Nanobody substitutions against acyl carrier protein

The target is acyl carrier protein from Bacillota: MDLIFNKLKKILAEVIYADPEDITPETELAPDWGIDAISTAKLIIECENHFKITIHDEDVHTFKTLKNLADYIEEKKSVD

The starting nanobody, numbered sequentially like the target, is: QVQLQESGGGLVQAGGSLRLSCAVSGSNFRILLMDWYRQAPGKQRELVASLFFGVTITYADSVKGRFTITRDNAKNTVYLQMNSLKPEDTAVYYCHALVRPNSDTPPIEEYWGQGTQVTVSS

Predicted structure:
């Protein structure tokens, strides 16, 4: 869990050109005009590539925060 | 190669309605984002409506309650239903898509349509 979040933090920081130390589990994801929708899409695709999982389009609405995405990835890795 | 084709623009009186379409053609891709933008003369291009991964919808405040974005999954086509149109809605409307080609490690690709003119007369 901590390893997944630390990786997500680094990926997101690189995508949005931010300091990883400024990213928290409560960091909000697009498309609510917070983090830009293109950046959130990049984050999702990089997560599929890095963790070797499939993120289903219909589940994307549950990714309101970075923690929500981290929890999803942990669940997918434990089953797959 | 992916291509976007907008249609449905035109001239309409204030209070009227139009329905824009954006058809995505091509093969072997996954659509991550489909948006509508608009640009009025002398203004910056602005986001109007966004459909993220086919499930999450966002609207600009200026169009909430009047515009509706929908998708026909079978046709890879997105629609913008524009009701209660105002002269301020006059602009060129652009379809925008973010896609992932179907390959081992594809980059995300960004495509724009050529635009369709919407003119709302007072």
């Amino acid at each position: 869990m901590d390893l997944i979040f630390n990786k997500l933090k680094k990926i997101l920081a690189e995508v949005i050109y931010a300091d990883p130390e400024d990213i928290t589990p409560e960091t909000e994801l697009a498309p609510d005009w917070g983090i830009d929708a293109i950046s959130t899409a990049k984050l999702i695709i990089e997560c599929e590539n890095h963790f070797k999982i499939t993120i289903h389009d219909e589940d994307v609405h549950t990714f309101k925060t970075l923690k929500n995405l981290a929890d999803y990835i942990e669940e997918k890795k434990s089953v797959d | 190669q992916v291509q976007l084709q907008e249609s449905g623009g035109g001239l309409v009186q204030a209070g009227g309605s139009l329905r824009l379409s954006c058809a995505v053609s091509g093969s072997n891709f996954r659509i991550l984002l489909m948006d509508w933008y608009r640009q009025a003369p002398g203004k910056q291009r602005e986001l109007v409506a966004s459909l993220f991964f086919g499930v999450t919808i966002t609207y600009a405040d200026s169009v909430k309650g009047r515009f509706t974005i929908t998708r026909d999954n079978a046709k890879n086509t997105v629609y913008l239903q524009m009701n209660s149109l105002k002269p301020e809605d006059t602009a060129v409307y652009y379809c925008h898509a973010l896609v992932r080609p179907n390959s081992d490690t594809p980059p995300i690709e960004e495509y724009w349509g050529q635009g369709t003119q919407v003119t709302v007369s007072s």

The structures and outcomes here are all predictions, with no binding measurements behind them.

1. What follows from F to Y at position 52 and L to M at position 98? The binder's F52, in CDR2, rests on target P31, A37, T40, A41, I44 and V60, while its L98, in CDR3, meets target I38. Prediction: The variant scores below the starting design, which remains the incumbent. No reliable binding arrangement emerges, but a hydroxyl may suit the largely nonpolar patch poorly.

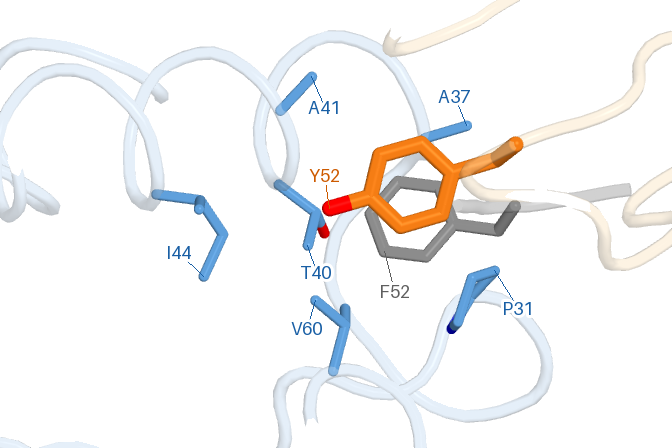
F to Y at position 52 is shown with the old side chain gray, the new one orange, and target residues including A37, T40 and I44 blue. Only one of the repeated predictions is pictured each time, with dashes for its possible hydrogen bonds; the discussion ignores those that don't recur across predictions.

2. How does the binder fare with R to K at position 30, F to L at 53, T to R at 56 and R to V at 100? R30 forms salt bridges with target E48 and D57 and hydrogen-bonds to the I55 backbone. F53 covers target A41, I44, D57 and V60, T56 grazes target P31 and H61, and R100 engages target I45, E48 and N49. Prediction: The set is computed to be strongly unfavorable. Its placement is uncertain, though lysine may struggle to reproduce arginine's polar network.

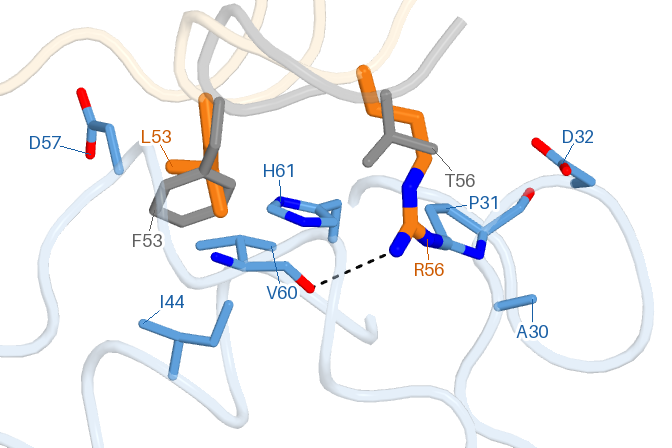
F to L at position 53 and T to R at 56 appear with target P31, I44, D57 and H61.

3. What about F to Y at position 53 with L to E at 98? The old residues touch the target's patch around I44 and its I38, respectively. Prediction: This pair scores far below the incumbent. The model cannot place it reliably; a charge beside nonpolar I38, on an acidic target, is a plausible liability.

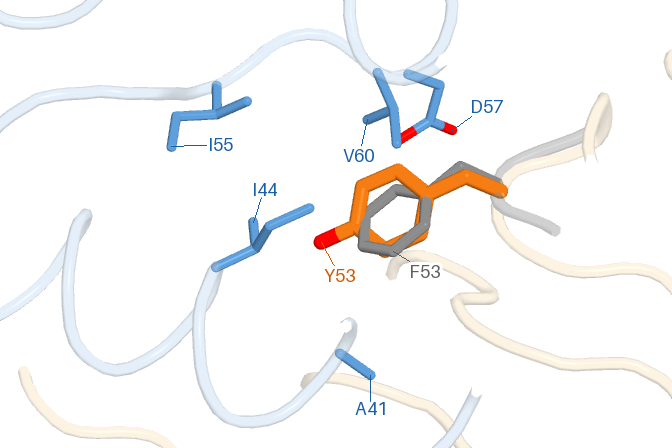
F to Y at position 53 appears with target A41, I44, D57 and V60.

4. What is the effect of L to F at position 32 and Y to F at 59? L32, in CDR1, lies against target A41 and I45, whereas Y59 has no lasting target contact. Prediction: The substitutions are expected to destabilize the complex. The geometry is unresolved, but a ring at 32 may be too bulky against the target helix.

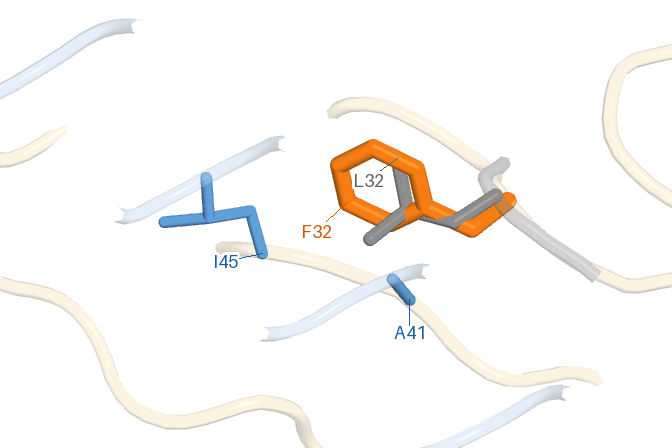
L to F at position 32 appears with target A41 and I45.

5. Where do F to R at position 53 and R to S at 100 leave the design? F53 sits on the patch around target I44. R100 touches target I45, pairs with E48 and hydrogen-bonds to N49. Prediction: The variant scores below the incumbent. Its contacts cannot be assigned, though arginine is probably a poor replacement for a ring on mostly nonpolar surface.

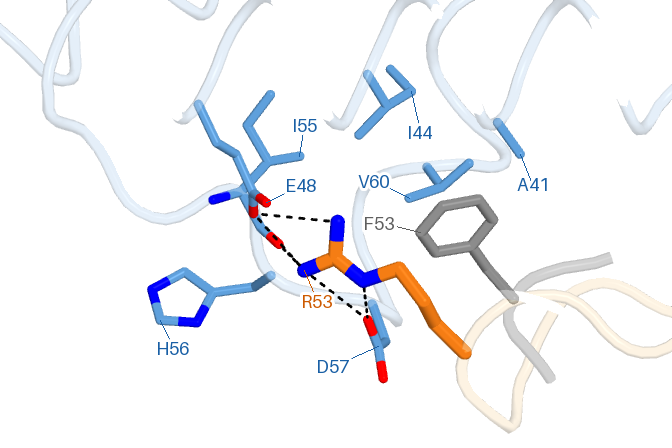
F to R at position 53 appears with target I44, E48, D57 and V60.

6. What comes of I to R at position 31, L to I at 33, F to L at 53 and L to I at 98? I31 brushes target D57, while L33, F53 and L98 meet target A37, the I44 patch and I38, respectively. Prediction: Together they are computed to be highly unfavorable. No dependable structure shows why, but even swaps among hydrophobic residues can spoil a close fit.

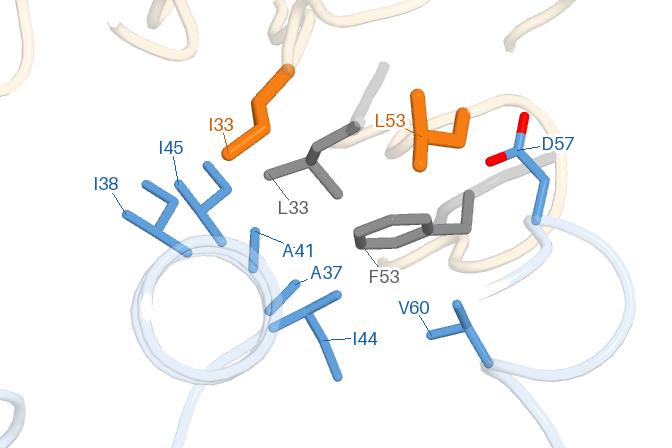
F to L at position 53 and L to I at 33 appear with target A37, A41 and I44.

7. How do L to Y at position 32 and L to F at 98 compare with the incumbent? The first leucine contacts target A41 and I45, the second target I38. Prediction: They score far below it. The binding mode is unclear; large rings may crowd the helix, consistent with variant 4.

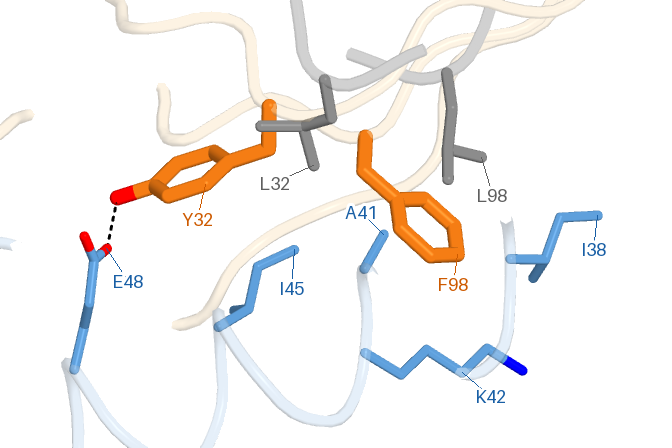
L to Y at position 32 and L to F at 98 appear with target I38, A41 and I45.

8. What happens with L to M at position 33, F to V at both 52 and 53, and V to E at 55? L33 meets target A37, the phenylalanines share target A41, I44 and V60, and V55 touches target V60 and H61. Prediction: The modelled complex is greatly destabilized. No trustworthy orientation is found. Lost aromatic surface and an added charge near acidic target residues are both possible causes.

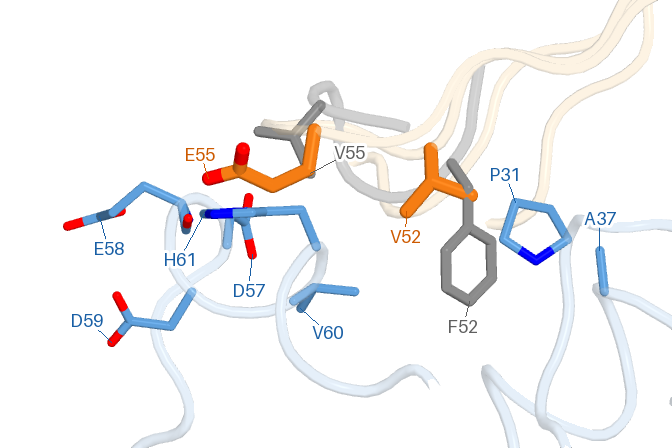
F to V at position 52 and V to E at 55 are overlaid on the earlier design's pose, with target A37, D57, V60 and H61.

9. What follows from T to V at position 56 and P to E at 107? T56, in CDR2, only skims target P31 and H61, and P107, in CDR3, has no regular target partner. Prediction: The pair is computed to be favorable and becomes the incumbent. V56 settles against P31 and H61, while E107 finds no partner. Binder V55 loosens from target H61, and R100 loses its hydrogen bond to target N49. Replacing a hydroxyl with a methyl may improve packing at 56, although neither substitution is tested alone.

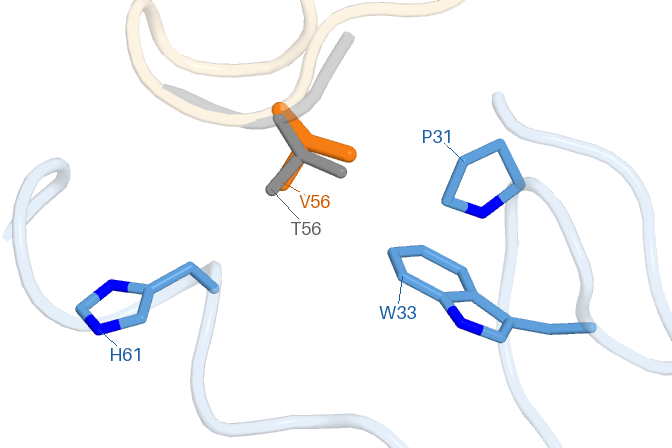
T to V at position 56 appears with target P31, W33 and H61.

10. How does the design respond to F to Y at position 53, V to A at 55, V to Q at 56 and P to H at 106? F53 covers the target's I44 patch, and V55 lightly touches target D57, E58, V60 and H61. V56 rests on target P31 and H61, and P106 on target E46. Prediction: It scores far below the incumbent. Its placement is doubtful, but the smaller or more polar replacements may sacrifice nonpolar packing.

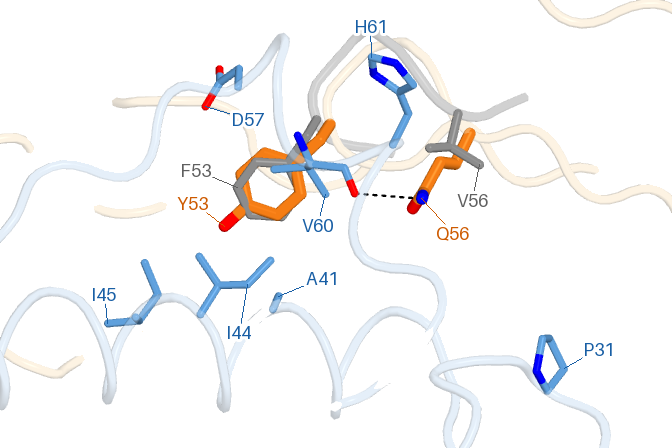
F to Y at position 53 and V to Q at 56 appear with target P31, I44, V60 and H61.

11. What about R to Q at position 100 with S to L at 103? In the incumbent, R100 lies against target I45, and S103 makes no persistent contact. Prediction: These substitutions are expected to stabilize the complex and are carried forward. Q100 keeps the I45 contact, and L103 gains none. The contacts do not explain the gain, though they suggest that position 100 needs no positive charge.

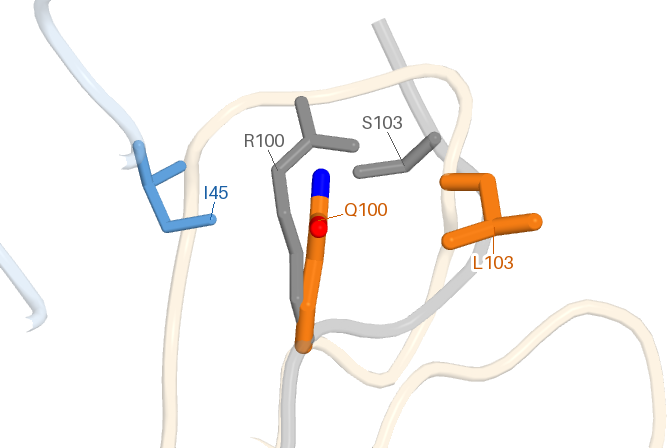
R to Q at position 100 and S to L at 103 appear with target I45.

12. Do N to G at position 28 and D to R at 104 alter the result? Neither old residue, in CDR1 and CDR3 respectively, consistently reaches the target. Prediction: The variant scores about level with the incumbent and is not kept. The new residues also lack stable contacts, which probably explains the tie.

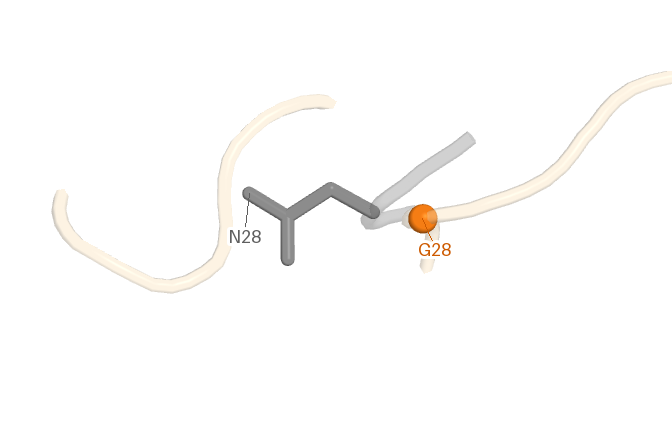
N to G at position 28 is shown with no target residue near enough to draw.

13. What is the effect of F to M at position 53 and L to V at 98? F53 contacts target A41, I44, D57 and V60, and L98 contacts target I38. Prediction: The pair is computed to be unfavorable. V98 still reaches I38, but M53 gives up A41, and binder V56 loses target H61. A flexible chain may fill the site at 53 less fully than a flat ring.

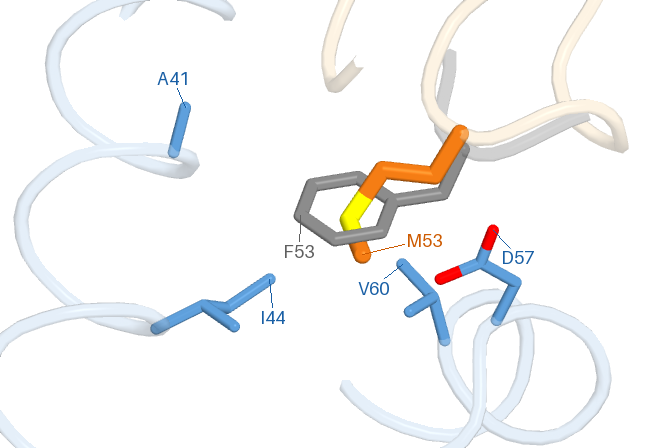
F to M at position 53 appears with target A41, I44, D57 and V60.

14. What comes of T to V at position 58 and L to A at 98? T58 hydrogen-bonds to target D32, while L98 leans on target I38. Prediction: Computed stability is essentially unchanged, and the incumbent stays. V58 loses the bond and merely grazes target P31 and D32, as A98 does I38. Binder L33, F52 and I108 gain contacts with target I38, P31 and A41, respectively, which may compensate.

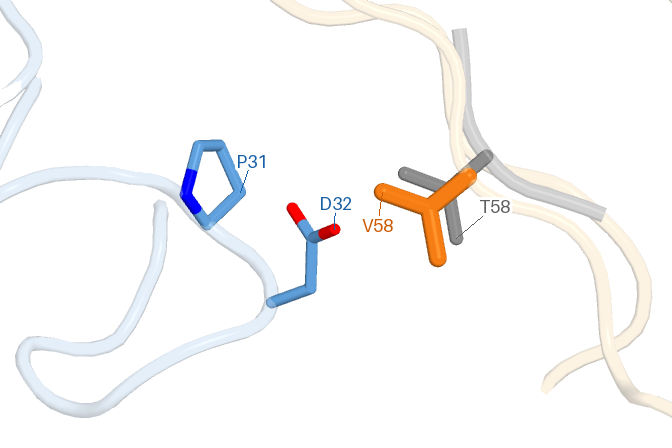
T to V at position 58 appears with target P31 and D32.

15. How does the binder fare with N to G at position 28, V to I at 99, D to R at 104 and I to S at 108? Of the old residues, only I108 steadily touches the target, at K42 and I45. Prediction: The variant scores above the incumbent and replaces it. G28 and I99 make no lasting contact, R104 brushes target N49, and S108 only skims K42 and I45. Binder P106 gains packing against target I45 and E46. Since variant 12 is neutral, the substitutions at 99 or 108 probably contribute, perhaps by letting CDR3 resettle.

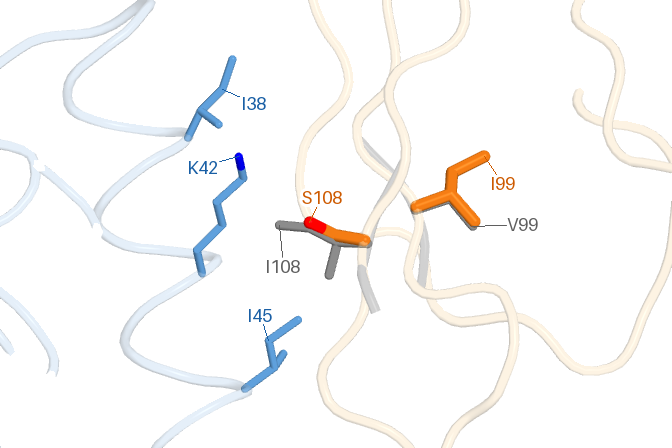
I to S at position 108 and V to I at 99 appear with target I38, K42 and I45.

16. What happens with R to Q at position 30, L to P at 33, F to Y at 53 and Y to H at 59? R30 holds target E48, D57 and the I55 backbone. L33 meets target A37, F53 covers the target's I44 patch, and Y59 has no steady partner. Prediction: The combination is computed to be strongly unfavorable. The binder shifts, and Q30 retains none of arginine's contacts. P33 moves to target A41, and Y53 adds a backbone hydrogen bond with target H61. Binder L32, F52 and V56 lose some packing while V55 and L98 gain some. Lost salt bridges and proline's backbone constraint are likely costs.

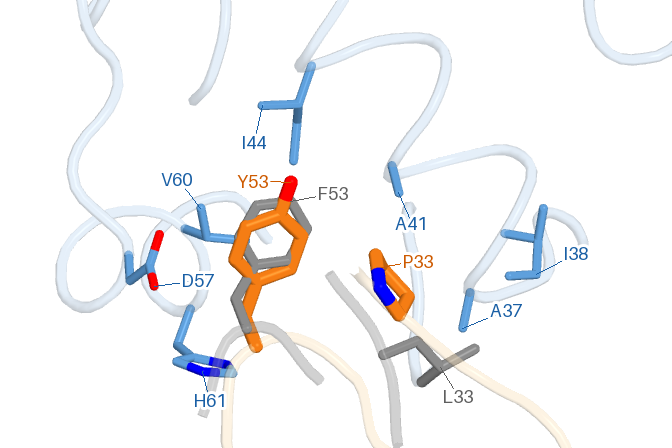
F to Y at position 53 and L to P at 33 appear with target A37, A41, I44 and H61.

17. Where do S to A at position 50 and F to Y at 53 leave the design? S50 has no sustained target contact, and F53 lies on target A41, I44, D57 and V60. Prediction: It scores below the incumbent. Y53 keeps those partners and adds a backbone hydrogen bond with target H61. Binder V55 and I57 gain contacts, but F52, V56 and Q100 lose target I44, H61 and I45, respectively. Accommodating the hydroxyl may cost more packing than the bond repays.

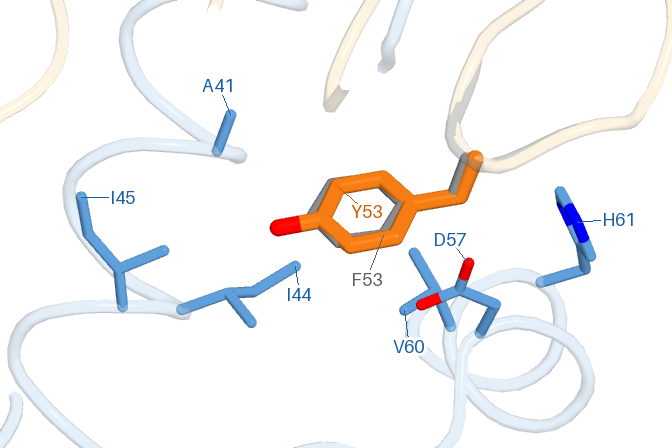
F to Y at position 53 appears with target I44, D57, V60 and H61.

18. What follows from G to N at position 28, M to V at 34, R to D at 104 and S to T at 108? G28 and M34 lack regular target contacts, R104 grazes target N49, and S108 grazes target K42 and I45. Prediction: The set is computed to be roughly neutral and is not adopted. N28, V34 and D104 do not engage the target. T108 picks up packing on I45 as binder P106 loses it, possibly an even trade.

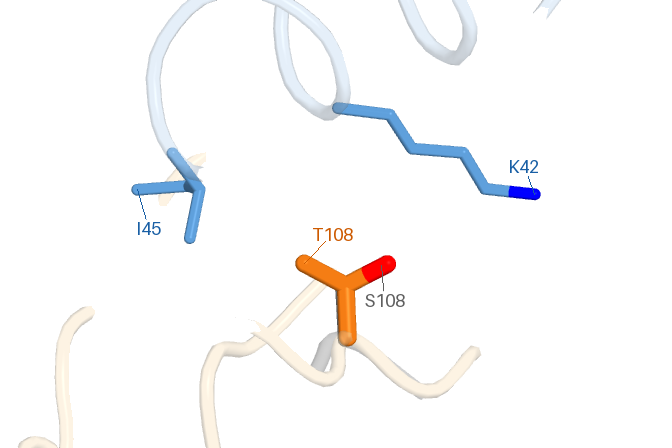
S to T at position 108 appears with target K42 and I45.

The best design is variant 15, which also carries the substitutions of variants 9 and 11. It scores far above the start, and its interface is predicted with moderate confidence.

Its sequence is: QVQLQESGGGLVQAGGSLRLSCAVSGSGFRILLMDWYRQAPGKQRELVASLFFGVVITYADSVKGRFTITRDNAKNTVYLQMNSLKPEDTAVYYCHALIQPNLRTPESEEYWGQGTQVTVSS

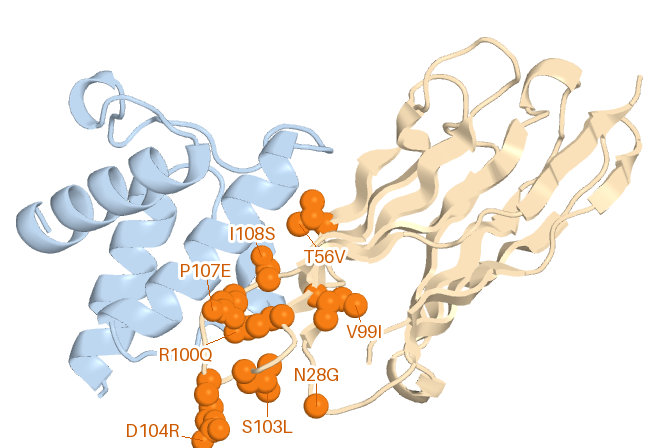
The final complex is shown with the target pale blue, the binder pale orange, and side chains that differ from the start as orange spheres.

The predictions favor a binder that covers the target's nonpolar surface around A37, A41, I44 and V60 with phenylalanines at 52 and 53, flanked by leucines at 32 and 33. They also favor arginine at 30, reaching target E48, D57 and the I55 backbone. At the edges, the best design places a small nonpolar valine at 56 against target H61, a neutral glutamine at 100 against target I45, and proline at 106 against target I45, E46 and N49. Leucine at 98 meets target I38, though alanine is tolerated in one combination, and position 108 can be small and polar.

The predictions argue against larger rings at 32, loss of the arginine at 30, acidic residues at 55 or 98, and replacing either phenylalanine, even with tyrosine. Every variant combines substitutions, so these preferences for single positions remain inferences.